# Substitutions in a minibinder against a putative zinc ribbon domain-containing protein

Target sequence: MEICSACSMPLDNEGFVSLRKDGYVFCIYCVNENKEIKSCEDIFEGGIQYFINEEHFTRDYAEKVVRKNMYILPYWQNNPAACLEGDMLTDEEFQNLFKTS

Starting minibinder: MAEEEIRRHPRAYRILRRAIRRIRSGRLRPSGRQFFLSFLYLKAREEVREQIRRELAGRGLSEEEIERLVDAAMERLLERFMRELREALAAQ

Structure prediction before any mutation:
Amino acid sequence: MEICSACSMPLDNEGFVSLRKDGYVFCIYCVNENKEIKSCEDIFEGGIQYFINEEHFTRDYAEKVVRKNMYILPYWQNNPAACLEGDMLTDEEFQNLFKTS
Amino acid sequence: MAEEEIRRHPRAYRILRRAIRRIRSGRLRPSGRQFFLSFLYLKAREEVREQIRRELAGRGLSEEEIERLVDAAMERLLERFMRELREALAAQ
Repeated sequence: MEICSACSMPLDNEGFVSLRKDGYVFCIYCVNENKEIKSCEDIFEGGIQYFINEEHFTRDYAEKVVRKNMYILPYWQNNPAACLEGDMLTDEEFQNLFKTS
Repeated sequence: MAEEEIRRHPRAYRILRRAIRRIRSGRLRPSGRQFFLSFLYLKAREEVREQIRRELAGRGLSEEEIERLVDAAMERLLERFMRELREALAAQ
């Protein structure tokens, strides 16, 4: 199963892929109407709003979560962006988000 | 087939079912949906991994072998859910 190189969304070839470029794959939510990858800031803010609205995180915590999620992905590892320069979760903290009680 | 995998991984299946219900409710905002789906997938994957480790404890499997089993299970579970997910999003 492929995942989006910019946000980690799970992909299939028929529905959720919008762009394949330079060995990366991007989902429909990370690509604009001109078939370009959205800015780091736009993707980052979208993730923050998800975690505030749906998971009820504080903005500060949502920033750390989304920054970690994006920072570890191949597109951002190879294309450093200013929006990812800041506090983020540790590896352990990030892994703990996926453990169920 | 997907039904067999659902019986084998009921907690992961429940996580994925909640996703479909949330999308169909219309309450999930378009902005940030990829993070909902990303974290849902990662949570379901962790449930599958945890269950495989429990069921096959003592067999001496390497981490690589465990991840291959997790990959196979997730592929079977997701085949059905990715189709349902596309249909749910298209209806909005």

The site on this putative zinc ribbon domain-containing protein combines loop residues, including Cys7 to Pro10, Phe16 and Tyr29, with a helical face bearing Tyr50 and Glu54, and a C-terminal stretch around Phe98. The binder lays helix 3 across it, flanked by contacts from helix 2, the intervening loop and helix 4.

All structures and changes in binding come from computational prediction, with nothing measured at the bench. Each design is made from and compared with the best so far, called the reference. Substitutions are always in the binder, and target residues are identified as such.

## Design 1: leucine 42 to methionine

This helix 3 substitution is expected to give a stronger binder. Both side chains pack on target Phe98, and binder Met82 gains contact with target Pro10. Flexible, unbranched methionine may fit the aromatic ring more closely. Met42 enters the reference.

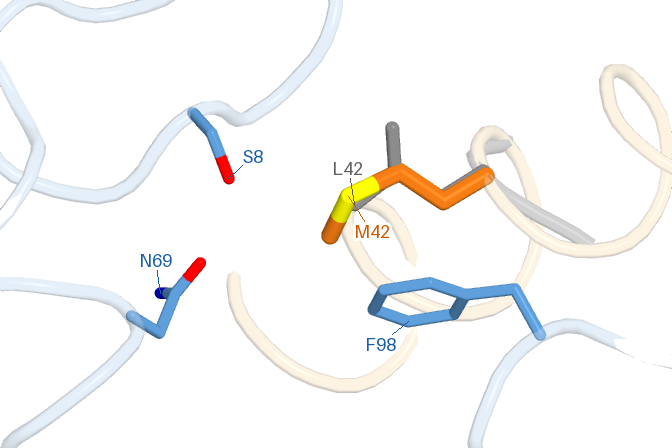
Leucine 42 to methionine near target Ser8, Asn69 and Phe98, with the old side chain gray, the new one orange and target residues blue. These views use one predicted model apiece and draw its polar contacts as dashes; only those that persist from model to model count as bonds in the text.

## Design 2: arginine 11 to serine, proline 30 to phenylalanine, phenylalanine 35 to leucine

The design is expected to be a much weaker binder and is dropped. In helix 3, Leu35 keeps target Cys7, Ile43 and Gly47 but loses Tyr50, Phe51, Val66 and Met70. Binder Phe39 also loses target Val65, Asn69 and Phe94. Phe30 packs on target Tyr29, which proline only grazes, while Ser11 in helix 2 gives up a faint touch on target Thr100. An underfilled hydrophobic pocket at position 35 is the likeliest cause, though that substitution is not isolated.

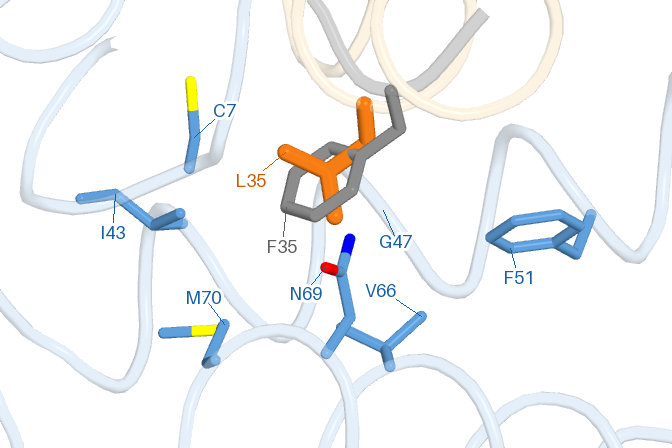
Phenylalanine 35 to leucine among target Cys7, Ile43, Gly47, Phe51, Val66 and Met70.

## Design 3: glycine 32 to glutamine, glutamine 34 to proline, methionine 82 to phenylalanine

Together these are expected to make a stronger binder, and all three are carried forward. Early in helix 3, Gln32 packs on target Gln49 and Tyr50 and hydrogen-bonds to the Gln49 backbone, where glycine makes little contact. Pro34 retains target Cys7, Met9 and Tyr29, in a first helical turn where proline is often comfortable. In helix 4, the broad ring of Phe82 adds target Met1 and Leu11 to Pro10, Asp12 and Phe16. Any of these could contribute.

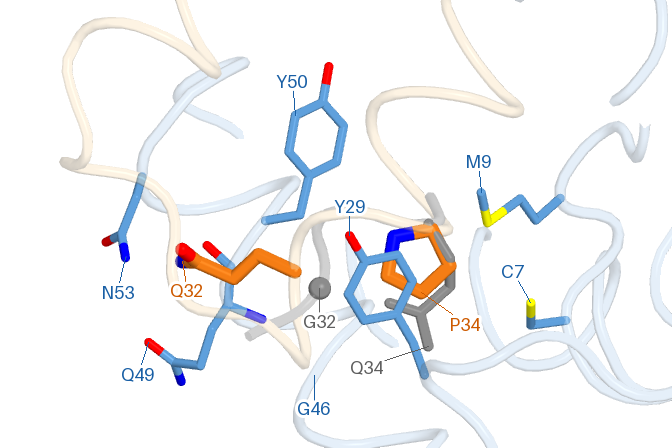
Glutamine 34 to proline and glycine 32 to glutamine, with target Cys7, Met9, Tyr29, Gln49 and Tyr50.

## Design 4: phenylalanine 36 to alanine

A stronger binder is expected, and Ala36 joins the reference. This helix 3 position still packs on target Tyr50. Meanwhile Arg22, in binder helix 2, gains a hydrogen bond to that tyrosine, packing on target Glu54 and a salt bridge to Glu55. The ring may have crowded this area, so removing it could let the surfaces settle together.

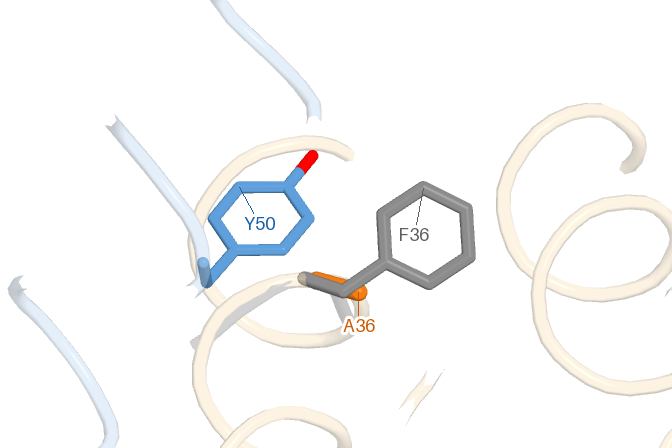
Phenylalanine 36 to alanine beside target Tyr50.

## Design 5: methionine 1 to serine, leucine 37 to isoleucine, leucine 78 to methionine

This combination is expected to be a stronger binder and becomes the reference. The binder's first residue has no lasting target contact in either form. Ile37 in helix 3 packs on target Met9 and Pro10, as leucine does. Met78 in helix 4 keeps target Met1 and also reaches Pro10. Better nonpolar coverage of that proline is plausible, but the substitutions cannot be credited separately.

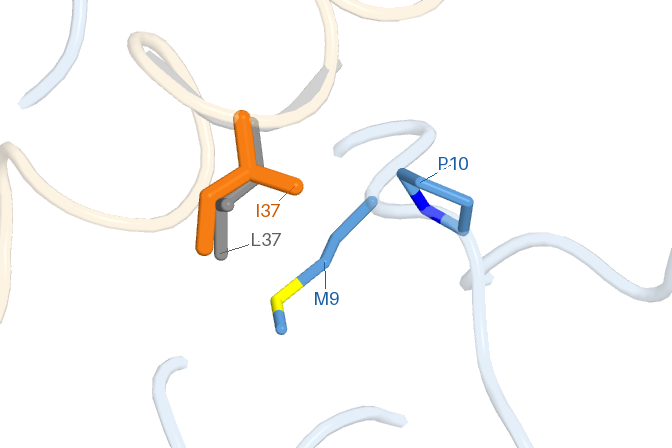
Leucine 37 to isoleucine against target Met9 and Pro10.

## Design 6: arginine 22 to lysine, proline 34 to serine, arginine 86 to glutamate

Expected binding is about the same, so the reference stands. Lys22 keeps the salt bridge to target Glu54 but loses the one to Glu55 and the Tyr50 hydrogen bond. Ser34 loses target Cys7. In helix 4, Glu86 trades a salt bridge with target Asp12 for a hydrogen bond to Asn13. Binder Arg18 picks up target Glu55, so the polar contacts may simply be redistributing.

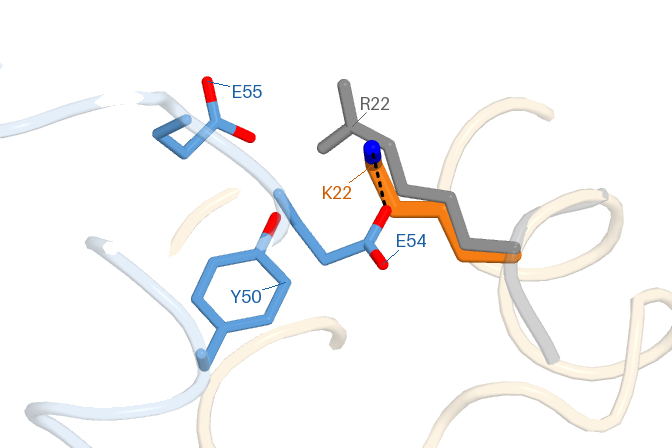
Arginine 22 to lysine near target Tyr50, Glu54 and Glu55.

## Design 7: glutamate 5 to alanine, leucine 40 to tyrosine, glutamate 50 to glutamine

The design is expected to bind much like the reference and is not kept. Position 5 in helix 1 stays clear of the target. In helix 3, Tyr40 replaces a glancing contact with target Tyr50 by a hydrogen bond to Glu55, and Gln50 loses its faint touch on target Lys99 and Thr100. The new bond may do little more than replace bonds to water.

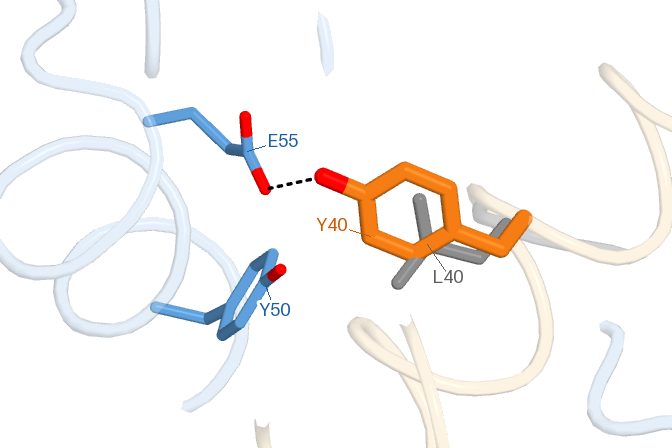
Leucine 40 to tyrosine near target Tyr50 and Glu55.

## Design 8: arginine 29 to tyrosine, alanine 36 to arginine, isoleucine 37 to threonine

These substitutions are expected to produce a weaker binder and are discarded. Tyr29 in the binder's loop loses a marginal contact with target Gln49. Thr37 keeps target Met9 and Pro10 but offers less nonpolar surface. Arg36 packs on target Tyr50, while binder Arg22 loses the contacts it gained with Ala36. Renewed crowding at position 36 would fit design 4, although the other substitutions may share the cost.

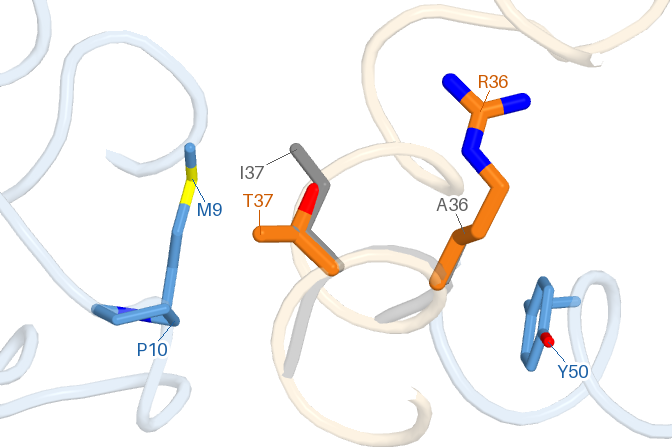
Isoleucine 37 to threonine and alanine 36 to arginine, with target Met9, Pro10 and Tyr50.

## Design 9: serine 38 to threonine

No real change in binding is expected, and serine stays. In helix 3, Thr38 keeps the packing on target Ser8 and adds a hydrogen bond to the Met9 backbone, while binder Tyr41 loses target Met1. The gain and loss may cancel, or both may be minor.

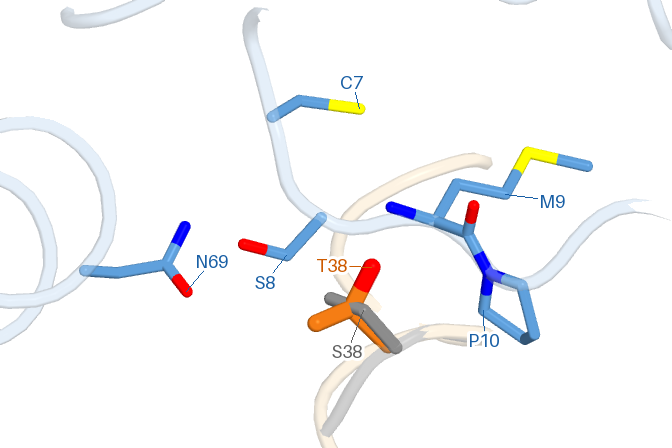
Serine 38 to threonine beside target Cys7, Ser8, Met9 and Pro10.

## Design 10: glutamate 50 to glutamine

On its own, this substitution is expected to leave binding unchanged, and it is not adopted. Either side chain only brushes target Lys99 and Thr100, so the charge probably matters little at this edge of the interface.

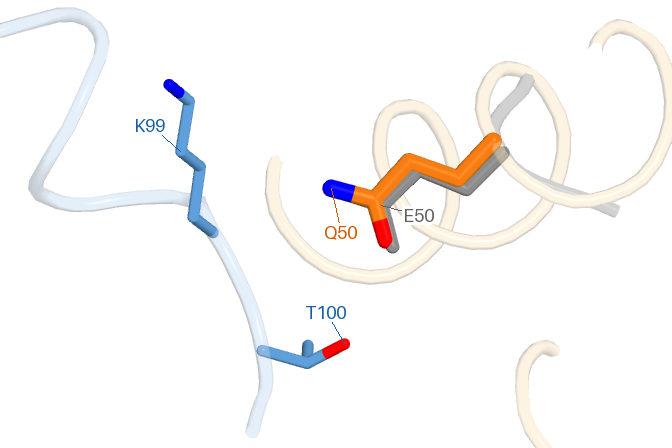
Glutamate 50 to glutamine near target Lys99 and Thr100.

## Design 11: isoleucine 15 to histidine

A binder of similar strength is expected, leaving the reference in place. Histidine, like isoleucine, hardly reaches target Thr100 from helix 2. The position seems too peripheral for the added polarity to register.

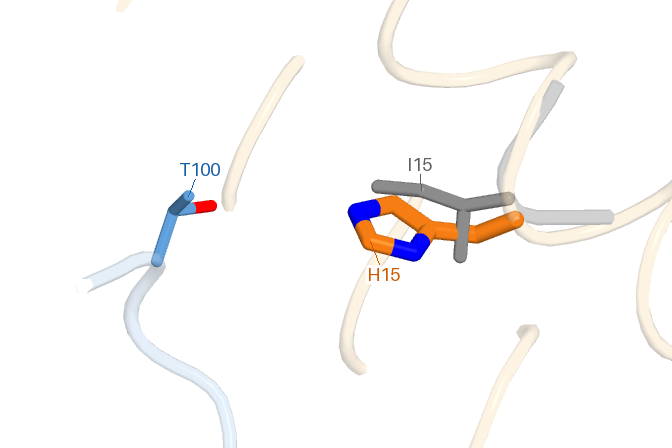
Isoleucine 15 to histidine near target Thr100.

## Design 12: serine 38 to proline

The proline design is expected to be a weaker binder and is set aside. Pro38 adds packing on target Met9 and Pro10 to that on Ser8. However, binder Pro34 loses target Met9, and binder Phe35 loses target Gly46 and Tyr50 while gaining Met70. Proline has no backbone NH, and this far into helix 3 it probably distorts the helix and shifts its neighbors.

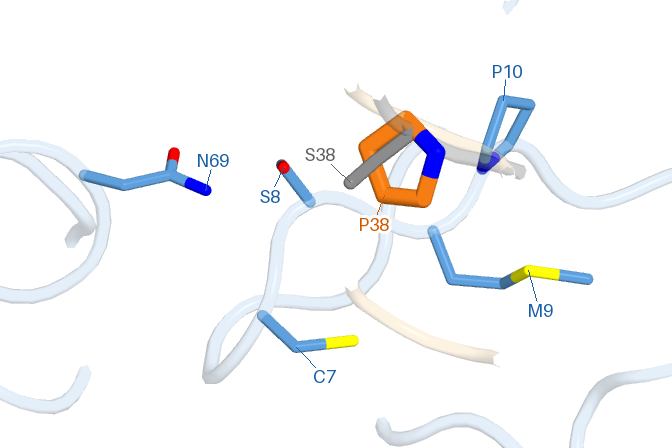
Serine 38 to proline beside target Ser8, Met9 and Pro10.

## Design 13: proline 30 to valine, proline 34 to tryptophan, glutamate 47 to serine

A much weaker binder is expected from these helix 3 substitutions, and none is kept. Val30 preserves packing on target Tyr29, and Ser47 the hydrogen bond to target Thr100. Trp34 adds target Ile43 to proline's contacts, while binder Phe35 loses target Cys7. Such modest shifts do not explain so large a drop. Tryptophan may crowd Phe35, or losing both prolines may alter the start of the helix.

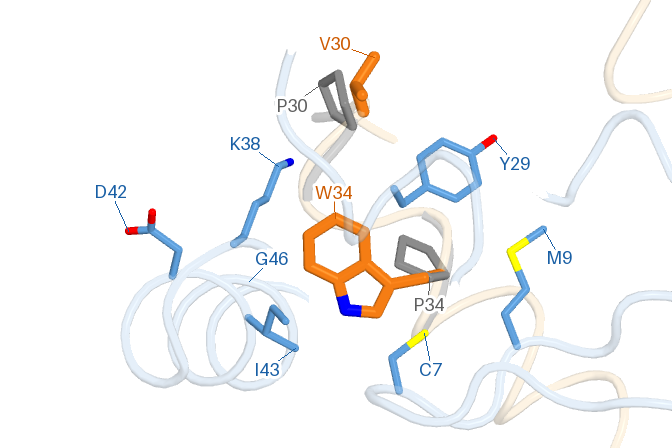
Proline 34 to tryptophan and proline 30 to valine, with target Cys7, Met9, Tyr29 and Ile43.

## Design 14: arginine 22 to lysine, serine 38 to methionine, glutamate 50 to glutamine

This design is expected to match the reference, which is retained. Lys22 holds only the salt bridge to target Glu54, Met38 reaches target Phe98 as well as Ser8, and Gln50 remains peripheral. Position 38 apparently has room for a long side chain without clearly profiting from it.

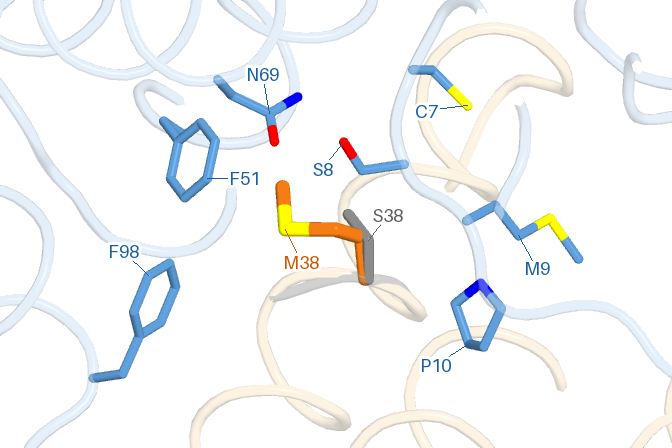
Serine 38 to methionine near target Ser8, Met9, Asn69 and Phe98.

## Design 15: leucine 28 to methionine, lysine 43 to arginine, arginine 86 to lysine

Again the expected binding is little changed, and the reference stays. Met28 in the loop packs on target Tyr50 as well as Glu54. Arg43 in helix 3 keeps target Phe98 and Thr100 and adds a hydrogen bond to the Lys99 backbone. Lys86 exchanges the salt bridge with target Asp12 for a hydrogen bond to Asn13. These conservative substitutions seem to yield equivalent arrangements.

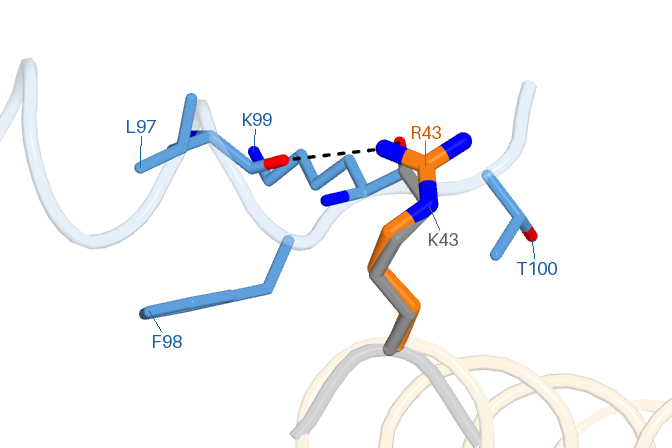
Lysine 43 to arginine beside target Leu97, Phe98, Lys99 and Thr100.

## Design 16: arginine 22 to lysine

Lysine alone is expected to make neither a stronger nor a weaker binder, so arginine remains. Lys22 keeps the salt bridge to target Glu54 but loses Tyr50 and Glu55, which binder Leu28 and Arg18 take up, respectively. Arginine's extra contacts look replaceable, suggesting that they are not the whole explanation for designs 4 and 8.

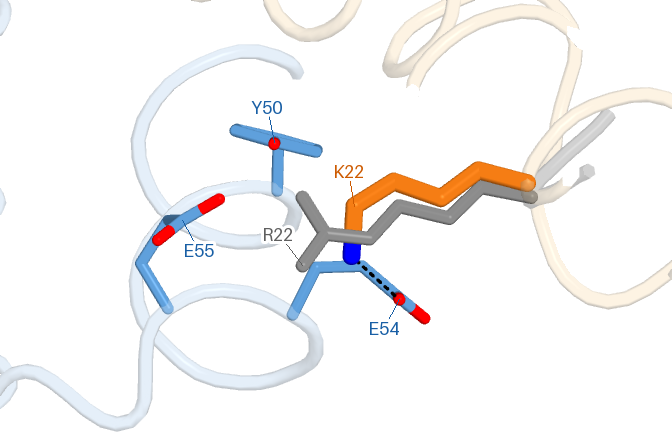
Arginine 22 to lysine, with target Tyr50, Glu54 and Glu55.

## Design 17: arginine 11 to lysine, isoleucine 15 to leucine, tyrosine 41 to glutamine

The result is expected to be a comparable binder and is not carried forward. Lys11 loses faint contacts with the target's C-terminus, and Leu15 still just grazes target Thr100. In helix 3, Gln41 packs on target Met1 and Pro10 as tyrosine does, suggesting that sufficient reach matters more here than an aromatic ring.

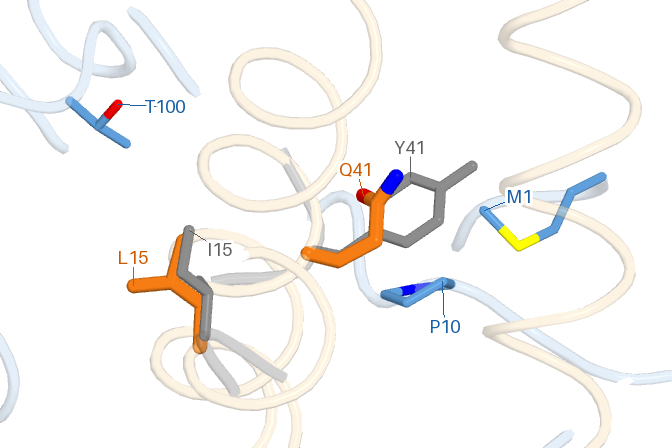
Tyrosine 41 to glutamine and isoleucine 15 to leucine, with target Met1, Pro10 and Thr100.

## Design 18: tyrosine 41 to aspartate, lysine 43 to serine, phenylalanine 82 to isoleucine

This set is expected to be a far weaker binder and is rejected. Short, charged Asp41 scarcely reaches target Met1 and Pro10. Ser43 loses target Thr100 and only skims Phe98. Ile82 keeps target Asp12 but loses Met1, Pro10, Leu11 and Phe16. Binder Arg22 also loses its side-chain contacts with target Tyr50 and Glu54. Shortening these side chains probably strips packing from both flanks, though their individual shares are unknown.

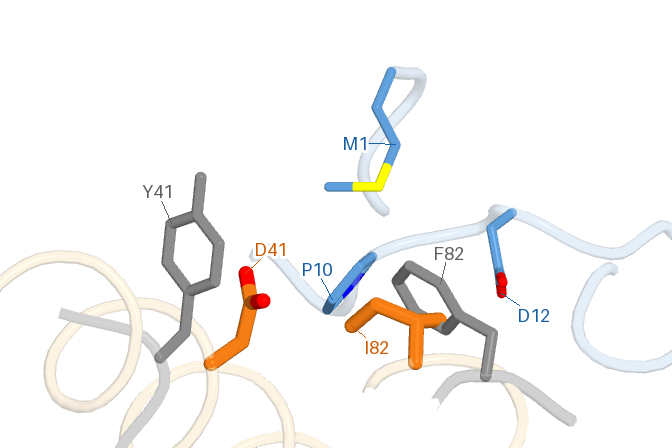
Phenylalanine 82 to isoleucine and tyrosine 41 to aspartate near target Met1, Pro10 and Asp12, with the old binder laid onto the new pose.

## Design 19: serine 38 to arginine

Binding is expected to stay level, and serine is retained. Arg38 packs on target Pro10 as well as Ser8, while binder Tyr41 loses target Met1 and binder Glu47 loses its hydrogen bond to target Thr100. Like threonine and methionine, arginine presumably fits because it leaves the helical backbone intact.

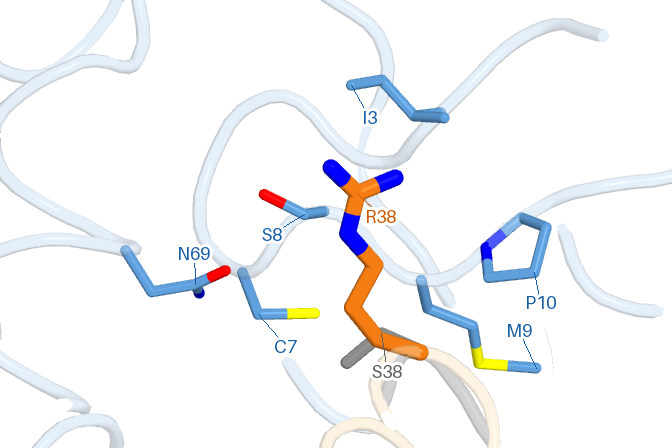
Serine 38 to arginine near target Ser8, Met9, Pro10 and Asn69.

## The resulting binder

Design 5 is the best overall. It carries Ser1, Gln32, Pro34, Ala36, Ile37, Met42, Met78 and Phe82, has a confidently modelled interface, and is expected to be a much stronger binder than the starting design.

Final sequence: SAEEEIRRHPRAYRILRRAIRRIRSGRLRPSQRPFAISFLYMKAREEVREQIRRELAGRGLSEEEIERLVDAAMERLMERFFRELREALAAQ

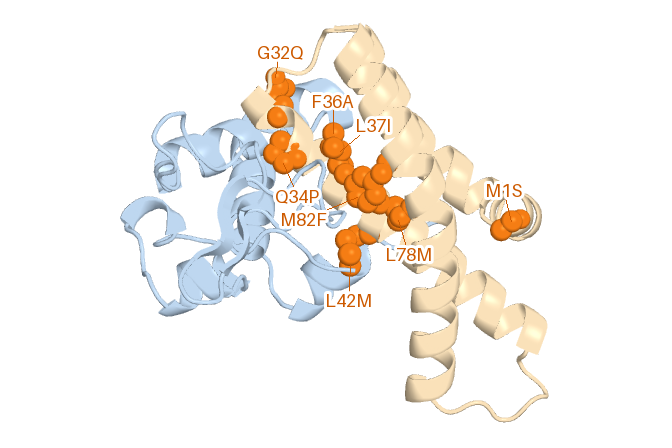
The final complex, with the target pale blue, the binder pale orange and side chains that differ from the start as orange spheres.

## What the target wants from a binder

The predictions favor well-fitted nonpolar packing along helix 3. Binder Phe35 sits among target Cys7, Ile43, Gly47, Tyr50 and Val66, and binder Phe39, never substituted here, spans target Tyr50, Phe51, Leu97 and Phe98. Single substitutions support methionine at position 42, against target Phe98, and a small residue at 36, against target Tyr50.

Combined substitutions give less direct support for Gln32, a compact residue at 34, and hydrophobic coverage of the target's N-terminal loop by binder Ile37, Met78 and Phe82. Positions 41 and 43 appear to need reach, with tyrosine or glutamine serving at 41 and lysine or arginine at 43. Either arginine or lysine at 22 pairs with target Glu54. Extra peripheral hydrogen bonds bring no clear predicted gain, and binder positions 15 and 50 tolerate the changes tried.

The predictions argue against proline at 38, although other side chains fit there, and against bulk at 36. With the caution that these changes come in groups, they also disfavor tryptophan at 34, a smaller side chain in place of Phe35 or Phe82, and short polar residues at 41 and 43.